# Shaping a minibinder for a Crp-type helix-turn-helix protein

Our target was an HTH crp-type domain-containing protein from Bacteroidales. Its binding site combined an exposed strand with neighboring helices, bearing hydrophobic side chains and several charged ones.

Target sequence: MRQENKEHERVALEYMGHSFVKVPRVLYARVLSLEKEEKMLARLHLVLFISCNFDDRVVKLGNNQVMSYRGEYVGTYRELSRLSGIPFGSISRLLEKLEKRELIEIVRVPGGSVIRVNGYDKFCFASEKEYKLRDTAKTSRTNEAKQAEDAAARLSEAEAKIGGRSKQYSNKNVN

Starting 79-residue binder: QRYYIDNPDTFVIAVEYDPKTGKTTVEVYNLTEEEEEAKEEAIELAKEELNKRPPPRNEDDFKEALLMVLQIMIRKQEQ

Here is the predicted structure of the unmutated complex.
Amino acid sequence: MRQENKEHERVALEYMGHSFVKVPRVLYARVLSLEKEEKMLARLHLVLFISCNFDDRVVKLGNNQVMSYRGEYVGTYRELSRLSGIPFGSISRLLEKLEKRELIEIVRVPGGSVIRVNGYDKFCFASEKEYKLRDTAKTSRTNEAKQAEDAAARLSEAEAKIGGRSKQYSNKNVN
Amino acid sequence: QRYYIDNPDTFVIAVEYDPKTGKTTVEVYNLTEEEEEAKEEAIELAKEELNKRPPPRNEDDFKEALLMVLQIMIRKQEQ
């Protein structure tokens, strides 16, 4: 039964694409922490993980259009308050703490913020499905997409230690 | 063999709306046996509560449904 359920899970993941989320186990455990501040930090971090773009997309933010890359959240602190249930007055402080821990990177833009969630690719690309999609598409991808994919993988390894770097954004933006 | 299912770093929540039945389905994958025991009641509660609400109609609705499922699970497990 569990083996059949696990095969069903694999097929469902391939089929359901953007209607699912991978939840980091250590992050979920921290959300259940008895320490109040760690709970709020973990909840906000989890909301960012769930709300990130899986694919590069142009996102509307107020009257502006923002190019958003895989692993980035684009929005406002007020939206994060609504999604997380954390009082608005605490959002900026908690985000600053996450940034000091090198778990996220924040870039202010007109109408809101772009927040890169460090390590996103490490958690989202660790499946056989991702390998199959990459192999299937490699002969039809542009050099640009391949470079971005390779850079993201290397950056994810470095971010487990140091944090994100803006160089990857520049490479993707050279389109 | 099992690295797709055996990713020890994540478990998966999937939400899908079936327009034929009008029901929203919730599945949770890649749980360890210990997690299944610990989360079973919370997952069932989240399924029940989600289906009491209007079905998701777009990407933003699905994102909020996923967050709602997580919030219900967390609240139940904190009890």

The binder laid its first strand along target S19 to V23, and its second helix across target Y28, L46 and I50. Every structure and outcome here came from computer prediction, with nothing measured at the bench. Each step applied mutations to the best design so far; residues belong to the binder unless marked as the target's.

## Step 1

We began with P8→L, V15→S and K63→F. P8 and V15 had hydrogen-bonded to target R25 and S19, respectively, while K63 grazed target I50 and S51.

The binder bearing these mutations was predicted to engage the target far less tightly than the starting design. No reliable pose emerged, though losing valine may have weakened the strand.

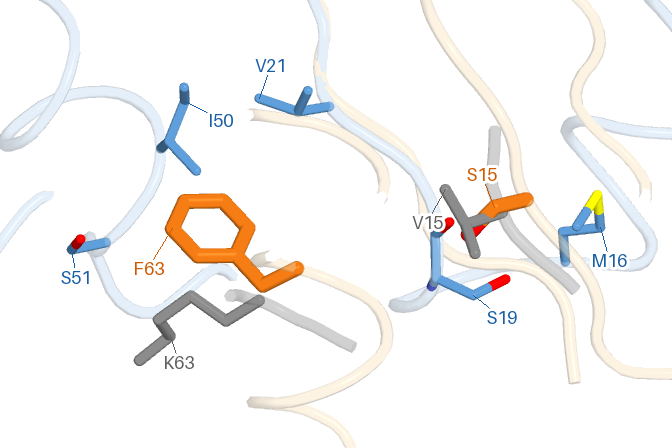
K63→F and V15→S overlaid on the earlier pose near target S19, I50 and S51, with old side chains gray, new ones orange and target residues blue. The close-ups each come from a single predicted structure, whose polar contacts are dashed; the text goes by what most predictions agree on, which may be fewer bonds.

## Step 2

Next came V12→L, L66→Y and L70→F. V12 had touched target F20; L66, target F20 and V21; and L70, target V23, Y28, L46 and I50.

The computed binding verdict was unfavorable. The pose shifted, L12 added target K22, Y66 kept the same neighbors, and F70 traded target V23 for V31. The larger side chains may have crowded the hydrophobic interface.

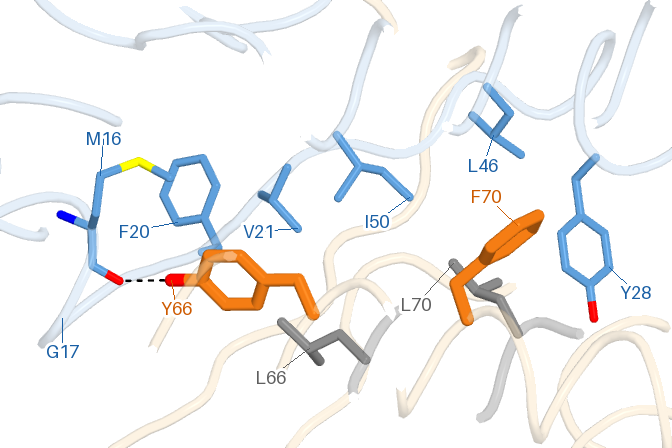
L70→F and L66→Y beside target F20, V21, Y28, L46 and I50.

## Step 3

Here we had Y17→R, L66→N and L67→V. Y17 had lacked a steady partner, L66 lay against target F20 and V21, and L67 against target V47 and I50.

One would expect this variant to bind more tightly, and all three mutations were carried forward. R17 remained free, N66 retained target V21, and V67 added target L83. In the shifted pose, E59 formed a salt bridge with target R57. Smaller side chains perhaps let the helix settle better.

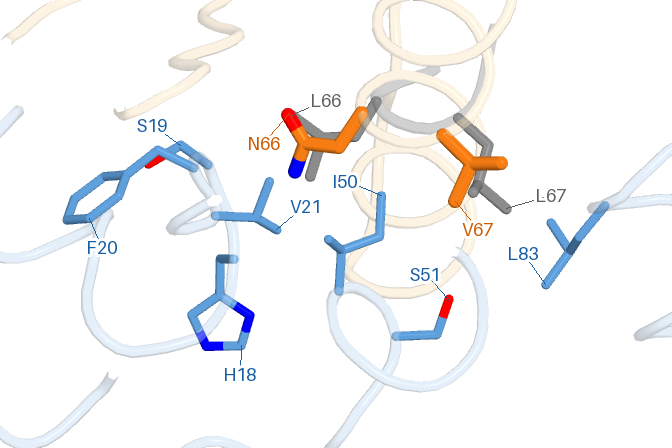
L67→V and L66→N beside target F20, V21, I50 and L83.

## Step 4

We then tried E16→Q, E35→R and F62→Y. E16 had touched target V11 and sat near target E14, E35 formed a salt bridge with target R25, and F62 rested on target S19.

This binder was predicted to engage far less tightly than the best design so far. Its placement was uncertain, but an arginine facing target R25 could have turned attraction into repulsion.

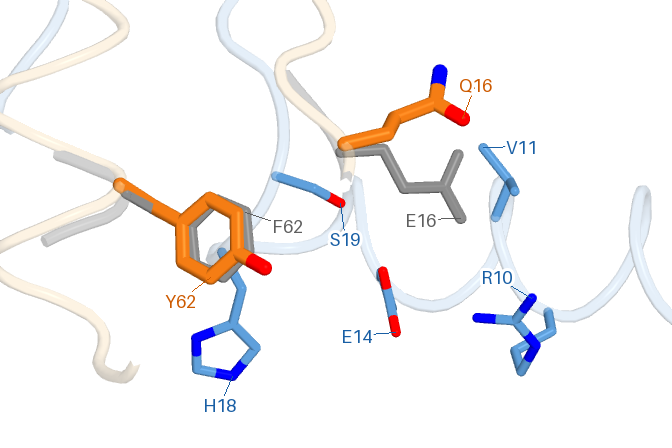
E16→Q and F62→Y overlaid on the earlier pose near target V11, E14 and S19.

## Step 5

This step combined F11→Y, E35→K and I74→M. F11 had nestled against target V23, R25 and Y28, E35 paired with target R25, and I74 touched target Y28 and V31.

The modelled verdict was strongly unfavorable, with no dependable pose. Charge reversal was again a suspect, although both hydrophobic positions had changed too.

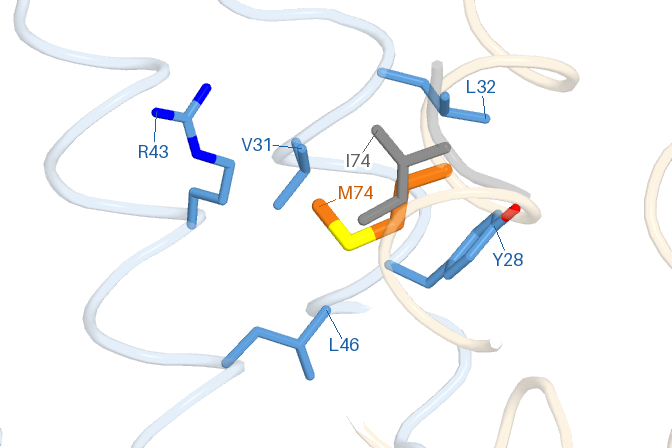
I74→M overlaid on the earlier pose near target Y28, V31 and L32.

## Step 6

Now came I5→P, N58→T and E59→R. Neither I5 nor N58 had a steady partner, while E59 held its salt bridge with target R57.

One would expect tighter binding from this variant, which became the best design so far. P5 stayed free and T58 met target Y15. R59 formed a backbone hydrogen bond with target E14 and lay against target M16 and R57, despite the latter's like charge. As the pose shifted, R17 bonded to the backbone of target M16 and G17. Securing this target loop plausibly outweighed the lost salt bridge.

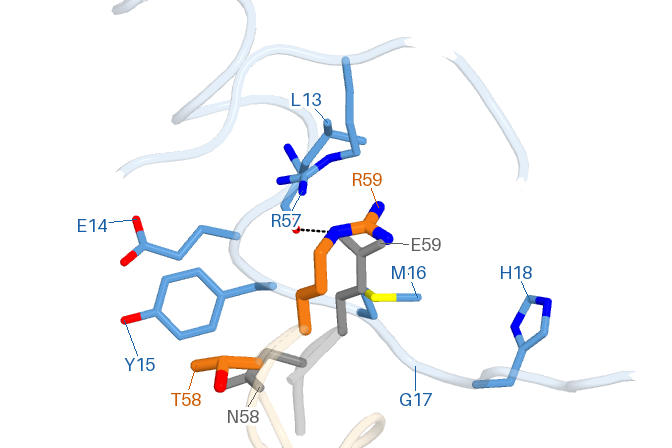
E59→R and N58→T beside target E14, Y15, M16 and R57.

## Step 7

We turned to Q1→N, Y4→S and E35→S. Q1 had touched target F20, Y4 target S127 and E128, and E35 target R25.

The resulting binder was predicted to engage much less tightly, and could not be placed with confidence. Serines would have supplied neither the aromatic surface nor the negative charge they replaced.

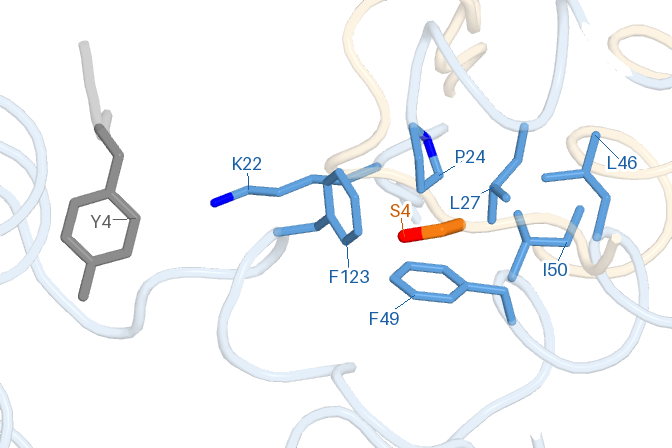
Y4→S overlaid on the earlier pose, with target K22, P24 and F123.

## Step 8

Next were E35→D, E64→I and I74→K. The glutamates had formed salt bridges with target R25 and R82, respectively, and I74 leaned on target Y28 and V31.

The computed verdict on binding was heavily unfavorable. With no trustworthy pose, we could only suspect a shortened acid, a missing salt bridge or a charge on a hydrophobic patch.

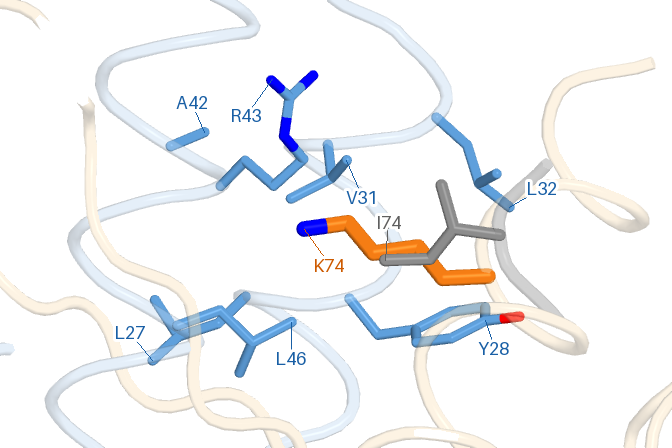
I74→K overlaid on the earlier pose near target Y28, V31 and L46.

## Step 9

This step brought F11→I, R59→Y and F62→N. F11 had contacted target V23, R25 and Y28; R59, target E14, M16 and R57; and F62, target M16 through S19.

One would expect far weaker binding here. I11 kept the backbone bond to target V23 but lost the packing against it, Y59 only brushed target H18, and N62 retained just target S19. Thinner packing at both ends of the strand probably contributed.

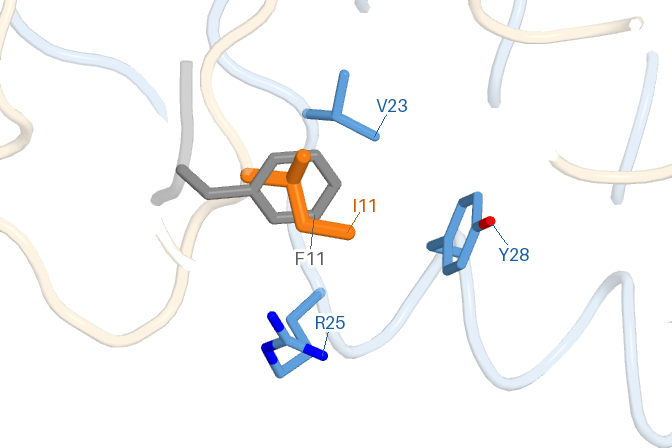
F11→I beside target V23, R25 and Y28.

## Step 10

We followed with V15→N, R17→A and R59→L. All three original residues had bonded to the target's backbone: V15 at S19, R17 at M16 and G17, and R59 at E14.

This binder was predicted to hold the target far less tightly. The pose moved, N15 and L59 had no steady partners, and A17 merely grazed target L13. The backbone pairing had apparently come undone at this end.

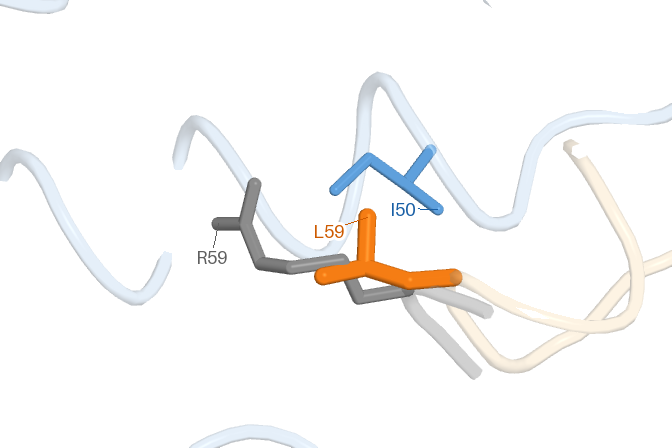
R59→L near target I50, with the old binder overlaid on the new pose.

## Step 11

Then came Y3→Q, E35→D and R57→I. Y3 had no lasting contact, E35 paired with target R25, and binder R57 touched target Y15 and bonded to the backbone of target M16.

The predicted verdict was sharply unfavorable, without a credible pose. Aspartate kept the charge but perhaps lacked the reach, and isoleucine may have disturbed the binder's loop.

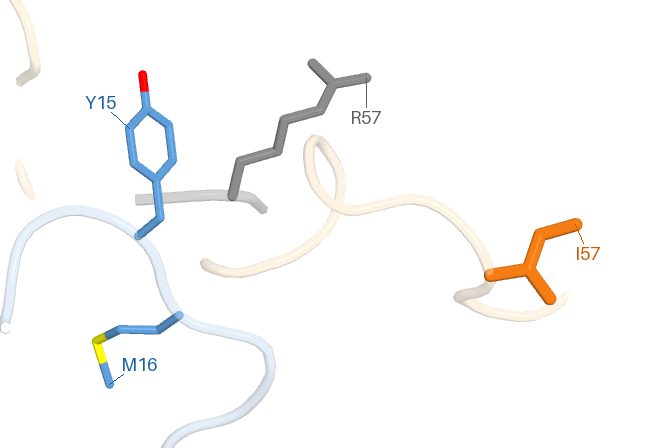
R57→I overlaid on the earlier pose near target Y15 and M16.

## Step 12

Here the mutations were T32→L, R59→E and K63→H. T32 had skimmed target R25, R59 held the target loop, and K63 touched target S51 and formed a salt bridge with target E79.

One would expect this variant to bind much more weakly. Its pose was unresolved. Glutamate had served at position 59 before, so the accompanying mutations, including the loss of lysine's charge, may have mattered too.

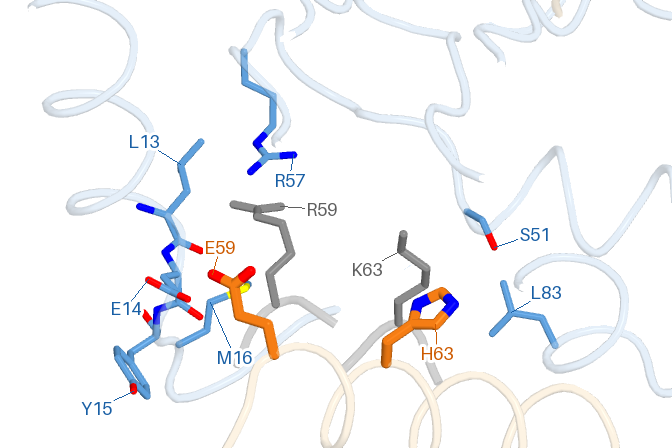
R59→E and K63→H overlaid on the earlier pose near target E14, M16, S51 and R57.

## Step 13

We moved to V12→T, V15→E and E78→A. V12 had rested on target F20, V15 paired with the backbone of target S19, and E78 formed a salt bridge with target K39.

The binder bearing these was predicted to engage far less tightly. T12 gained a hydrogen bond to target K22 and E15 kept its pairing, but A78 lost the salt bridge. The pose also shifted, breaking backbone bonds to target E14 and M16, which likely outweighed the gain.

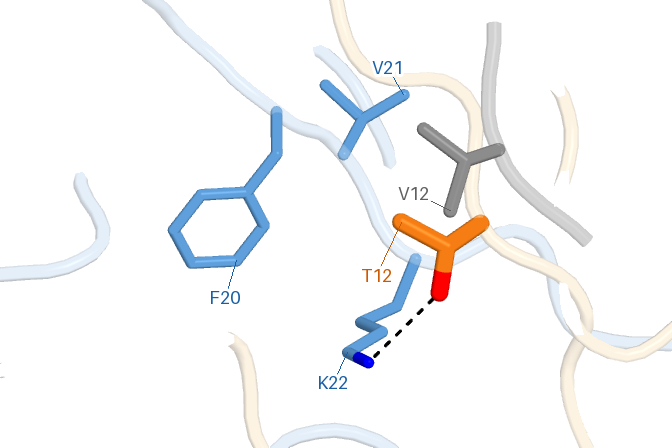
V12→T beside target F20, V21 and K22.

## Step 14

Next we had V12→I, I74→T and E78→M. The originals had contacted target F20, target Y28 and V31, and target K39, respectively.

The modelled verdict was very unfavorable, and no convincing pose appeared. Reduced hydrophobic packing and a missing salt bridge could together have loosened the helix's end.

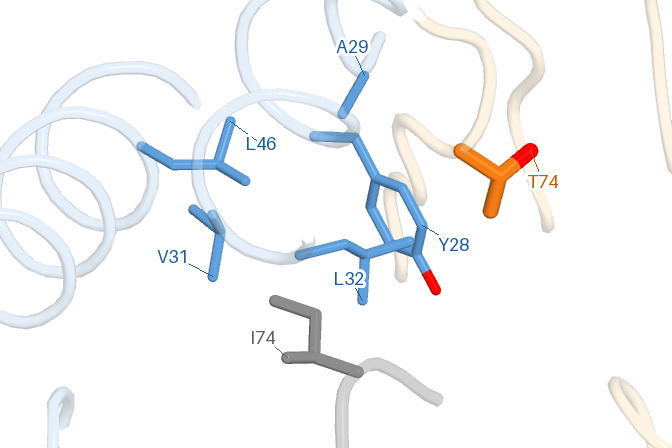
I74→T overlaid on the earlier pose near target Y28, V31 and L32.

## Step 15

This step joined E16→Y, N30→S and E64→M. E16 had touched target H18, N30 hydrogen-bonded with target R25, and E64 formed a salt bridge with target R82 beside L83.

One would expect weaker binding from this variant. Y16 met target Y15, S30 kept its bond, and M64 retained both neighbors without the charge pairing. That loss, together with R17 releasing the target loop as the pose shifted, offered a likely explanation.

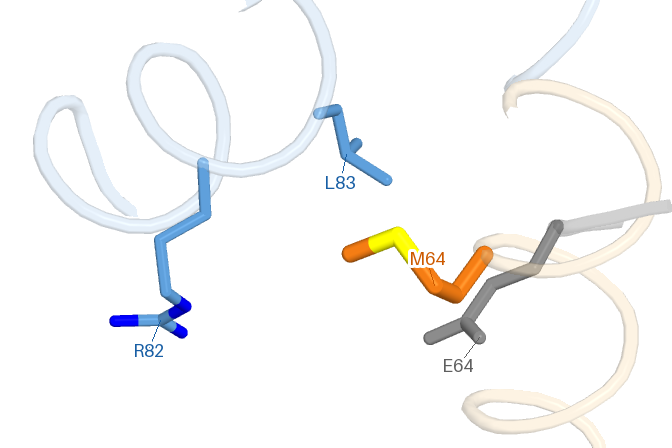
E64→M beside target R82 and L83.

## Step 16

Here we tried F11→W, R57→Y and R59→Y. F11 had sat against target V23, R25 and Y28, while the arginines held target E14 to M16.

This binder was predicted to engage far less tightly, with no reliable placement. The bulky rings may have fitted poorly at either site.

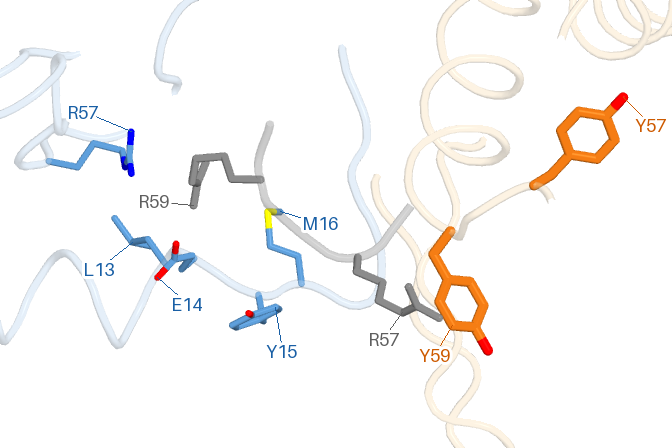
R59→Y and R57→Y overlaid on the earlier pose near target E14, Y15, M16 and R57.

## What the predictions favored

The best design overall came from step 6. It carried I5→P, Y17→R, N58→T, E59→R, L66→N and L67→V, and was predicted to bind far better than the start, with a confidently modelled interface.

Final sequence: QRYYPDNPDTFVIAVERDPKTGKTTVEVYNLTEEEEEAKEEAIELAKEELNKRPPPRTRDDFKEANVMVLQIMIRKQEQ

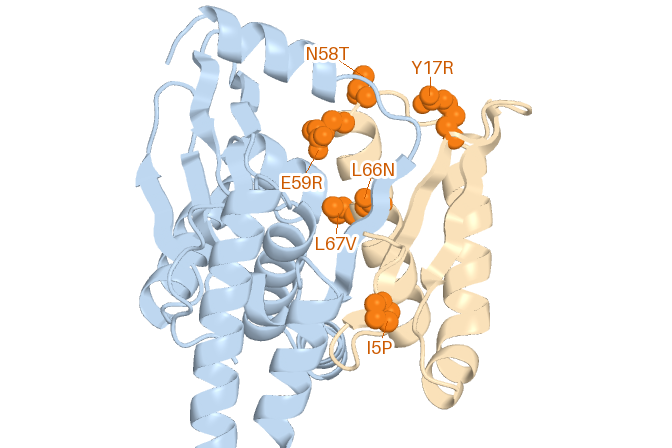
The final complex, with the target pale blue, the binder pale orange and side chains changed from the start as orange spheres.

Because mutations always came in groups, individual preferences remained inferences. The predictions favored a strand paired along target S19 to V23, with phenylalanine at binder position 11 and valines at 12 and 15. They also favored holding the backbone of target E14 to G17 through R17, R57 and R59, with F62 lying alongside.

On the helix, they favored compact N66 and V67, and aliphatic L70 and I74 against the hydrophobic patch around target Y28. Around this core, E35, E64 and E78 complemented target R25, R82 and K39, while K63 complemented target E79.

The changes to avoid, by these predictions, were shortening, neutralizing or reversing those charges, adding larger rings at 11, 66 or 70, making position 74 polar, and loosening the grip on the target loop.